The target is a DUF3783 domain-containing protein from Clostridiaceae: MSRRSIIVFGFNDVEKSKLKAIANKYRSETIIIENNMMNLKMEEIVHGLKLNKSMIEGKKENLINEKVILFNDFKEEDLNKIIGDIRVCKDLNCILAVVTPTSINWTFEYLVYHLIEEREWFKNNNQ

The starting binder is a nanobody, numbered sequentially along its chain: DVQLVESGGGLVQPGGSLRLSCAASGDISFVETMGWYRQAPGKQRELVATIASNGSTNYADSVKGRFTISRDNAKNTVYLQMNSLRPEDTAVYYCNARVGLMIDGSIDYWGQGTLVTVSS

Co-folded model of the target and the binder:
Amino acid sequence: MSRRSIIVFGFNDVEKSKLKAIANKYRSETIIIENNMMNLKMEEIVHGLKLNKSMIEGKKENLINEKVILFNDFKEEDLNKIIGDIRVCKDLNCILAVVTPTSINWTFEYLVYHLIEEREWFKNNNQ
Amino acid sequence: DVQLVESGGGLVQPGGSLRLSCAASGDISFVETMGWYRQAPGKQRELVATIASNGSTNYADSVKGRFTISRDNAKNTVYLQMNSLRPEDTAVYYCNARVGLMIDGSIDYWGQGTLVTVSS
């Protein structure tokens, strides 16, 4: 099984350093998603599978312009605490979600597009 | 909006069986989990069973081994097969659908309920 981790995408180096420091408080790994990892399944990402260069076929461009933090294997109490710590940092505003039994089988790219569509659906149905 | 239409409730003798159905319609693109809850007179609504879009199930201890939840994703319908029914299973059974995966913004939708009575 995977170890506790946060999966982060779309942050600059300063923001990444803040996230690593926050995750360390909870003995959590920080897994940084780069543009060439968009088609990896969440299962591959959270299990820390070692990939050689021939298995990572990066796309030339990535059209996702979002900051995303995904939580893996956090117990409810610690999940609430780490979310609180993140929200204190104004520059870390982002999409927050957990990795679930459903989403573990999706690619990172598919999951993020799903979350973006969910956000738009919620806006349209919350009038 | 998500609409939930329940069917299959009724009167049955102890030891009997019933099959409940719940069809989801409307803006169902983001329905993640569907399930059944029940409420007996004078009691709080309690979980009976849930099923996620990937087929993962969860059951209340009081119904394990007797009830089976299943899902037809093509029809957006969930079923609750209730076997070996007991008088204490008498309740209004409510279908539930949970929409959303984001930490903020998940929404629960409920059916109007279907009565199950277990009596000799």

All structures and outcomes here are predictions from a structural model, and none has been measured.

## Mutant 1

The starting binder, the first baseline, has no reliable placement on the target, so its contacts are unknown. Does swapping its glutamate 32 to asparagine, isoleucine 103 to leucine and isoleucine 107 to phenylalanine help or hurt?

It is predicted to hurt. The mutant cannot be placed reliably either, so no contact explains the result.

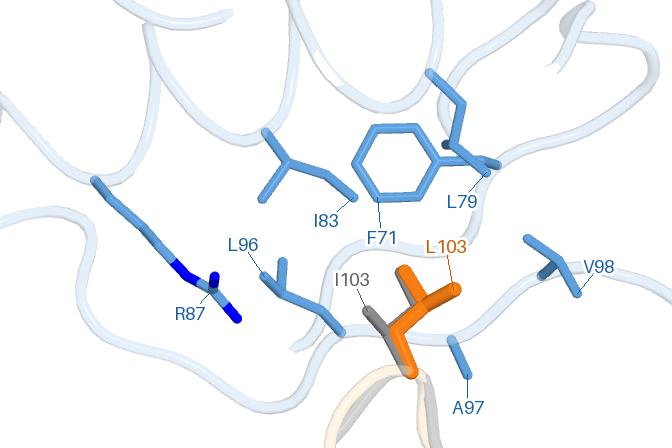
Isoleucine 103 to leucine, with the old side chain gray, the new one orange, and target residues including Phe71, Leu79 and Ile83 blue. Each close-up shows one of several predicted models, with close polar atoms joined by dashes; some don't hold up in repeat predictions, and the text doesn't count them.

## Mutant 2

With contacts still unknown, is changing the binder's phenylalanine 30 to glycine and asparagine 54 to valine a gain or a loss for binding?

Seemingly a loss, as modelled. Glycine removes an aromatic ring and may loosen CDR1, but without a trustworthy pose that is conjecture.

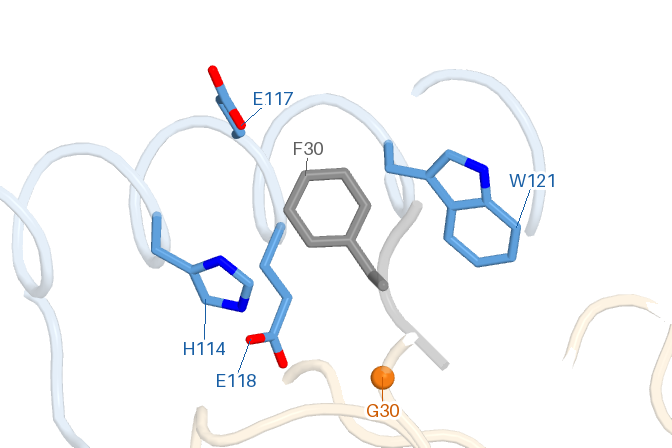
Phenylalanine 30 to glycine, with target His114, Glu117, Glu118 and Trp121.

## Mutant 3

In the same unplaced binder, is changing arginine 98 to tyrosine, valine 99 to phenylalanine and isoleucine 107 to glycine an upgrade?

No, a predicted downgrade. These CDR3 swaps leave the pose uncertain, and their effects cannot be separated.

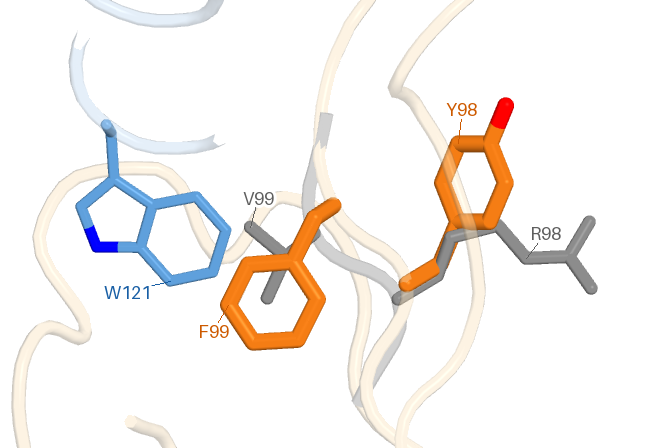
Valine 99 to phenylalanine and arginine 98 to tyrosine, with target Trp121.

## Mutant 4

Could swapping glycine 100 to asparagine and methionine 102 to leucine, at binder positions with no known partners, weaken the interaction?

Yes, it is expected to weaken it. No dependable complex emerges to show why.

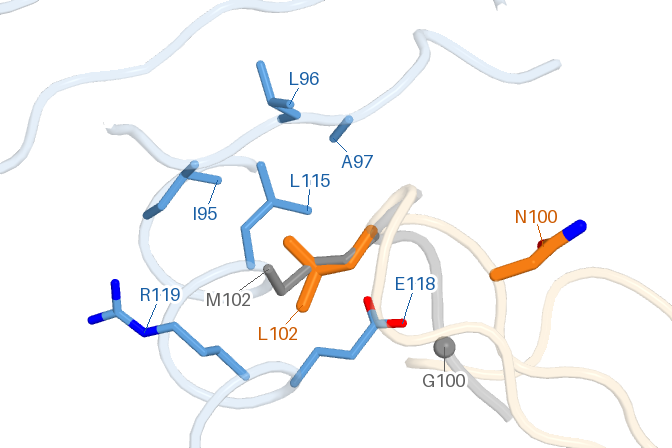
Methionine 102 to leucine and glycine 100 to asparagine, with target Ile95, Leu115, Glu118 and Arg119.

## Mutant 5

Again starting without known contacts, does changing the binder's phenylalanine 30 to glutamine and asparagine 54 to tyrosine hurt or help binding?

It hurts in the prediction, and the pose stays unresolved. As in mutant 2, losing the ring at position 30 may matter, but both mutants also alter position 54.

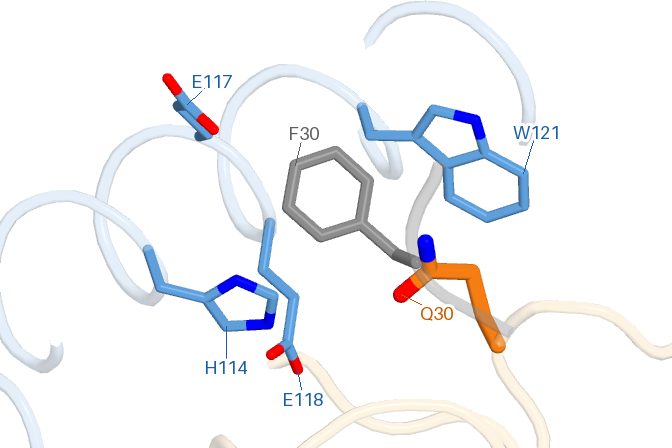
Phenylalanine 30 to glutamine, with target His114, Glu117, Glu118 and Trp121.

## Mutant 6

Hypothetically, would serine 53 to glutamine and leucine 101 to valine make the still unplaced binder worse or better?

Neither, by the prediction, so the starting sequence remains the baseline. This mutant does have a credible pose. Its Gln53 grazes target Thr102, while its Val101 rests against target Thr100 and makes backbone hydrogen bonds to target Glu118 and the main chain of Val98. Such bonds need no particular side chain, which may be why valine appears tolerated.

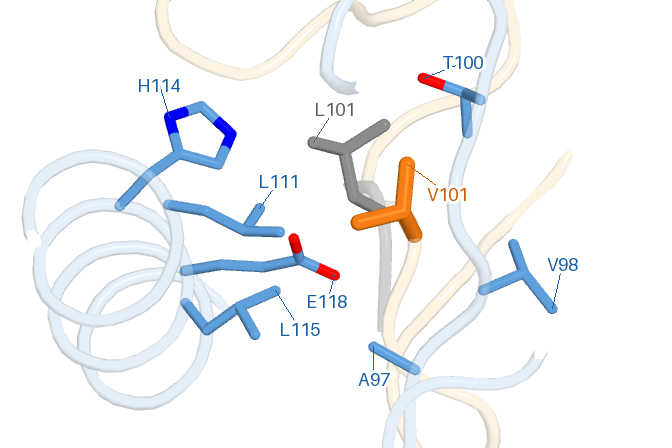
Leucine 101 to valine, with target Val98, Thr100, Leu115 and Glu118.

## Mutant 7

Back on the baseline, whose contacts are undefined, does swapping serine 53 to arginine and isoleucine 103 to glycine help or hurt?

It hurts, as computed. Stripping a hydrophobic side chain from CDR3 could be costly, but there is no reliable pose to support that, and the arginine may contribute.

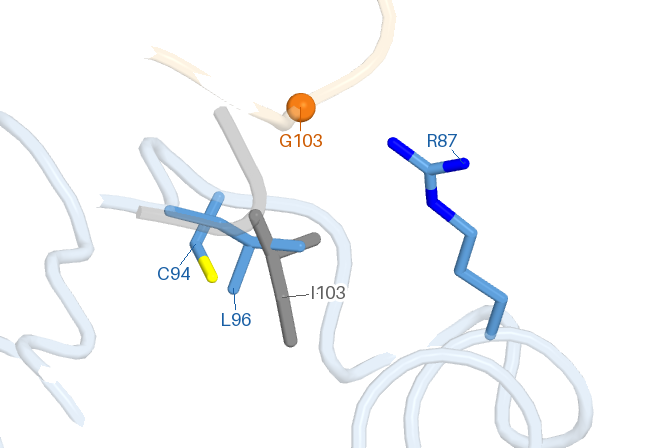
Isoleucine 103 to glycine, with the old binder laid onto the new pose beside target Arg87, Cys94 and Leu96.

## Mutant 8

Would you call glutamate 32 to aspartate with glycine 105 to asparagine a gain or a loss, given no known contacts for either binder residue?

Seemingly a gain in predicted binding, and this mutant becomes the baseline. It takes a defined pose, with Asp32 hydrogen bonding to target Thr102. Its Asn105 hydrogen bonds to target Glu118 and lies against both that residue and Phe122.

The shorter acid may fit better beside the threonine, and asparagine offers a side-chain donor that glycine lacks. Either swap or both could be responsible.

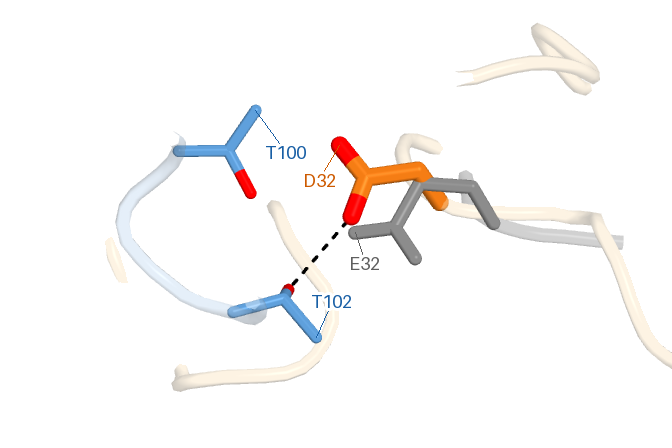
Glutamate 32 to aspartate, with target Thr100 and Thr102.

## Mutant 9

Binder Ile103 now nestles against target Ile83, Leu96 and Ala97 and pairs its backbone with that of Leu96, while binder Tyr109 has no lasting contact. Is isoleucine 103 to methionine with tyrosine 109 to lysine an upgrade?

No, a computed downgrade, and the pose becomes uncertain. Flexible methionine may fit this hydrophobic patch less well than branched isoleucine, or losing the tyrosine may unsettle the loop.

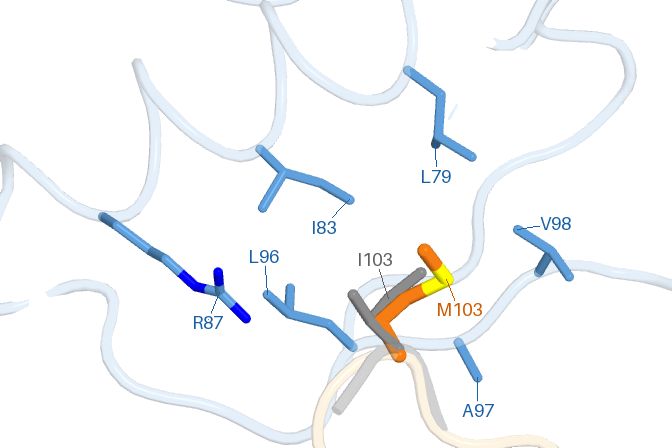
Isoleucine 103 to methionine, with target Leu79, Ile83, Leu96 and Ala97.

## Mutant 10

Binder Asn54 hydrogen bonds to the backbone of target Pro101, and binder Gly100 brushes target Glu118 and Phe122. Could asparagine 54 to tyrosine with glycine 100 to lysine weaken the interaction?

Yes, it is predicted to weaken it greatly. The binder no longer has a clear placement. Lysine may crowd the target helix, while tyrosine gives up the bonding amide for a bulky ring.

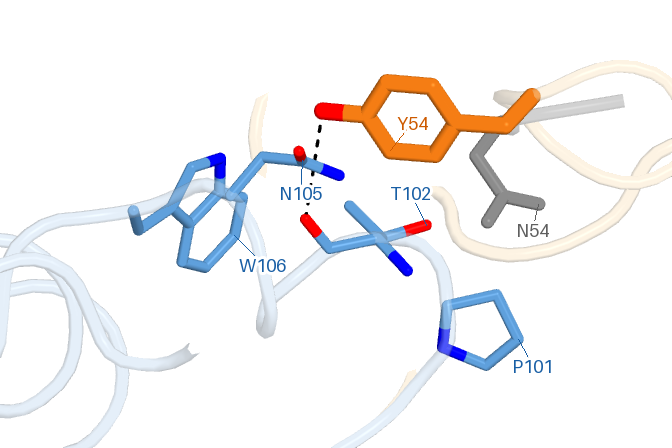
Asparagine 54 to tyrosine, with target Pro101, Thr102, Asn105 and Trp106.

## Mutant 11

Binder Gly100 and Asn105 both meet target Glu118 and Phe122, the glycine only lightly and the asparagine with a hydrogen bond to the glutamate. Does glycine 100 to alanine with asparagine 105 to phenylalanine hurt or help?

It hurts modelled binding, and the pose is again in doubt. Phenylalanine cannot supply that hydrogen bond, and even alanine may be too large at position 100. Every mutant replacing Gly100 fares worse, though none replaces it alone.

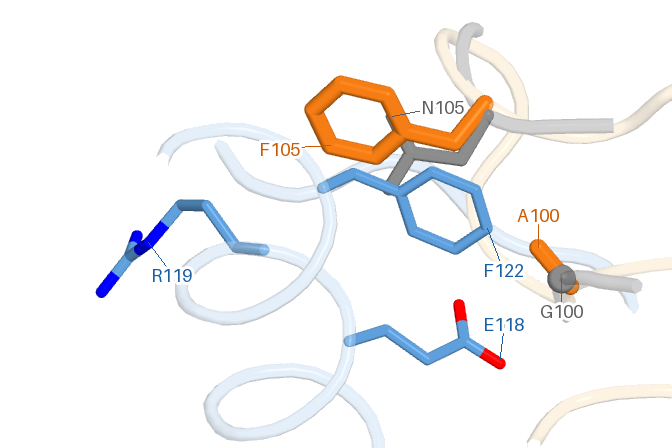
Asparagine 105 to phenylalanine and glycine 100 to alanine, with target Glu118, Arg119 and Phe122.

## Mutant 12

Binder Phe30 lies on target His114, Glu117, Glu118 and Trp121, whereas binder Ser106 has no consistent partner. Would phenylalanine 30 to tyrosine and serine 106 to isoleucine make binding worse or better?

Far better, as predicted, and both swaps join the baseline. Tyr30 keeps to the same target helix, trading Glu117 for Phe122, and Ile106 reaches target Val98. Elsewhere, binder Asn54 gains a hydrogen bond to target Asn105, and binder Ile103 adds packing against target Phe71 and Leu79.

Keeping a ring on the helix while adding hydrophobic surface to CDR3 may seat the whole binder more snugly. Neither swap can be credited alone.

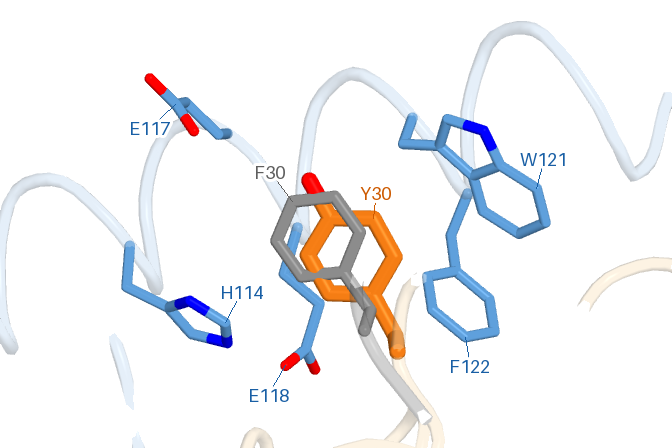
Phenylalanine 30 to tyrosine, with target His114, Glu117, Glu118, Trp121 and Phe122.

## Mutant 13

Binder Val31 makes no stable target contact. Binder Leu101 touches target Thr100, Trp106 and Leu115, with backbone hydrogen bonds to Val98 and Glu118. Is valine 31 to isoleucine with leucine 101 to isoleucine an upgrade?

No, more of a predicted sidegrade, so the baseline stands. Ile31 also finds no partner. Ile101 keeps the backbone bonds and exchanges target Trp106 for His114, while binder Ile106 loses target Val98. The result suggests that packing is rearranged with little net effect.

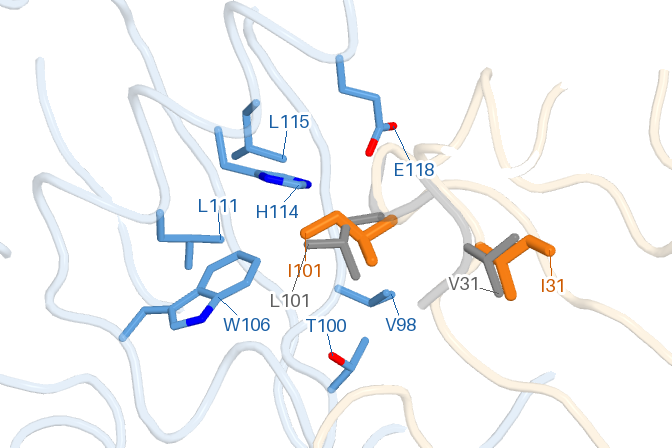
Leucine 101 to isoleucine and valine 31 to isoleucine, with target Val98, Thr100, Trp106, His114 and Leu115.

## Mutant 14

Binder Ser53 has a backbone hydrogen bond to target Thr102, binder Asn54 bonds to target Pro101 and Asn105, and binder Leu101 still touches target Thr100, Trp106 and Leu115. Are serine 53 to histidine, asparagine 54 to proline and leucine 101 to isoleucine together a gain or a loss?

Seemingly a gain, as computed, and all three enter the baseline. His53 leans on target Thr102 and has backbone hydrogen bonds to it and to target Asn105, which Pro54 only skims. Ile101 behaves as in mutant 13. Binder Asp32 loses its side-chain bond to target Thr102, and binder Ile106 leaves target Val98.

Since Ile101 brings no evident benefit in mutant 13, the CDR2 pair is the likelier cause. Proline may stiffen that loop in a shape that presents histidine well.

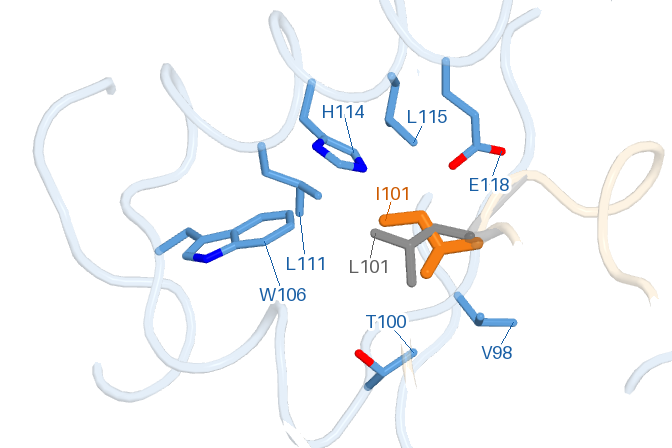
Leucine 101 to isoleucine, with target Val98, Thr100, His114, Leu115 and Glu118.

## Mutant 15

Binder Val99 touches target Phe122, and binder Ile101 sits against target Thr100, His114 and Leu115. Is valine 99 to isoleucine with isoleucine 101 to leucine an upgrade?

No, a predicted downgrade, and neither swap is kept. Ile99 still meets target Phe122, and Leu101 regains target Trp106 in place of His114, but binder His53 loses its backbone bond to target Asn105. The larger residue at 99 may shift the binder, or leucine may suit the altered CDR2 less well.

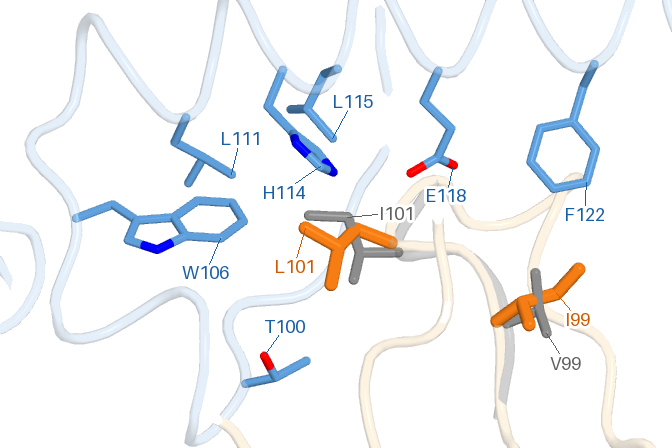
Isoleucine 101 to leucine and valine 99 to isoleucine, with target Thr100, Trp106, His114, Leu115 and Phe122.

## What the target wants

The best design, predicted to be far better than the start, is mutant 14: DVQLVESGGGLVQPGGSLRLSCAASGDISYVDTMGWYRQAPGKQRELVATIAHPGSTNYADSVKGRFTISRDNAKNTVYLQMNSLRPEDTAVYYCNARVGIMIDNIIDYWGQGTLVTVSS

It carries Tyr30, Asp32, His53, Pro54, Ile101, Asn105 and Ile106, and its interface is confidently modelled.

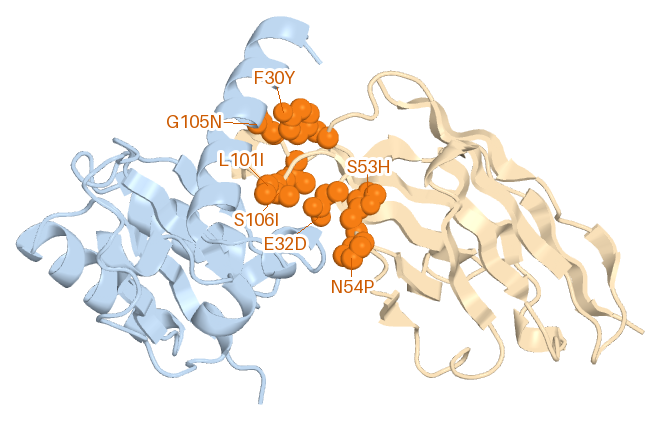
The final complex, with the target pale blue, the binder pale orange and side chains that differ from the start as orange spheres.

The predictions favor a CDR3 that pairs its backbone with the target strand at Leu96 and Val98 and presents hydrophobic side chains at positions 101 to 103. Ile101 meets target Thr100, His114 and Leu115; Met102 spans target Ile95, Leu115, Glu118 and Arg119; and Ile103 covers the patch around target Phe71, Leu79 and Ile83. Polar residues follow, with Asp104 forming a salt bridge to target Arg87 and Asn105 hydrogen bonding to target Glu118.

They also favor an aromatic residue at binder position 30 along the target helix from His114 to Phe122, supported by binder Asp27 and Val99. Around target Thr100 to Asn105, the favored binder has a short acid at 32 and alanine, histidine and proline at 52 to 54.

The predictions argue against enlarging the binder's Val99 or Gly100, removing the ring at 30, putting tyrosine or valine at 54, replacing Ile103, or putting phenylalanine at 105. Each warning comes from swaps made in combination, so each remains an inference.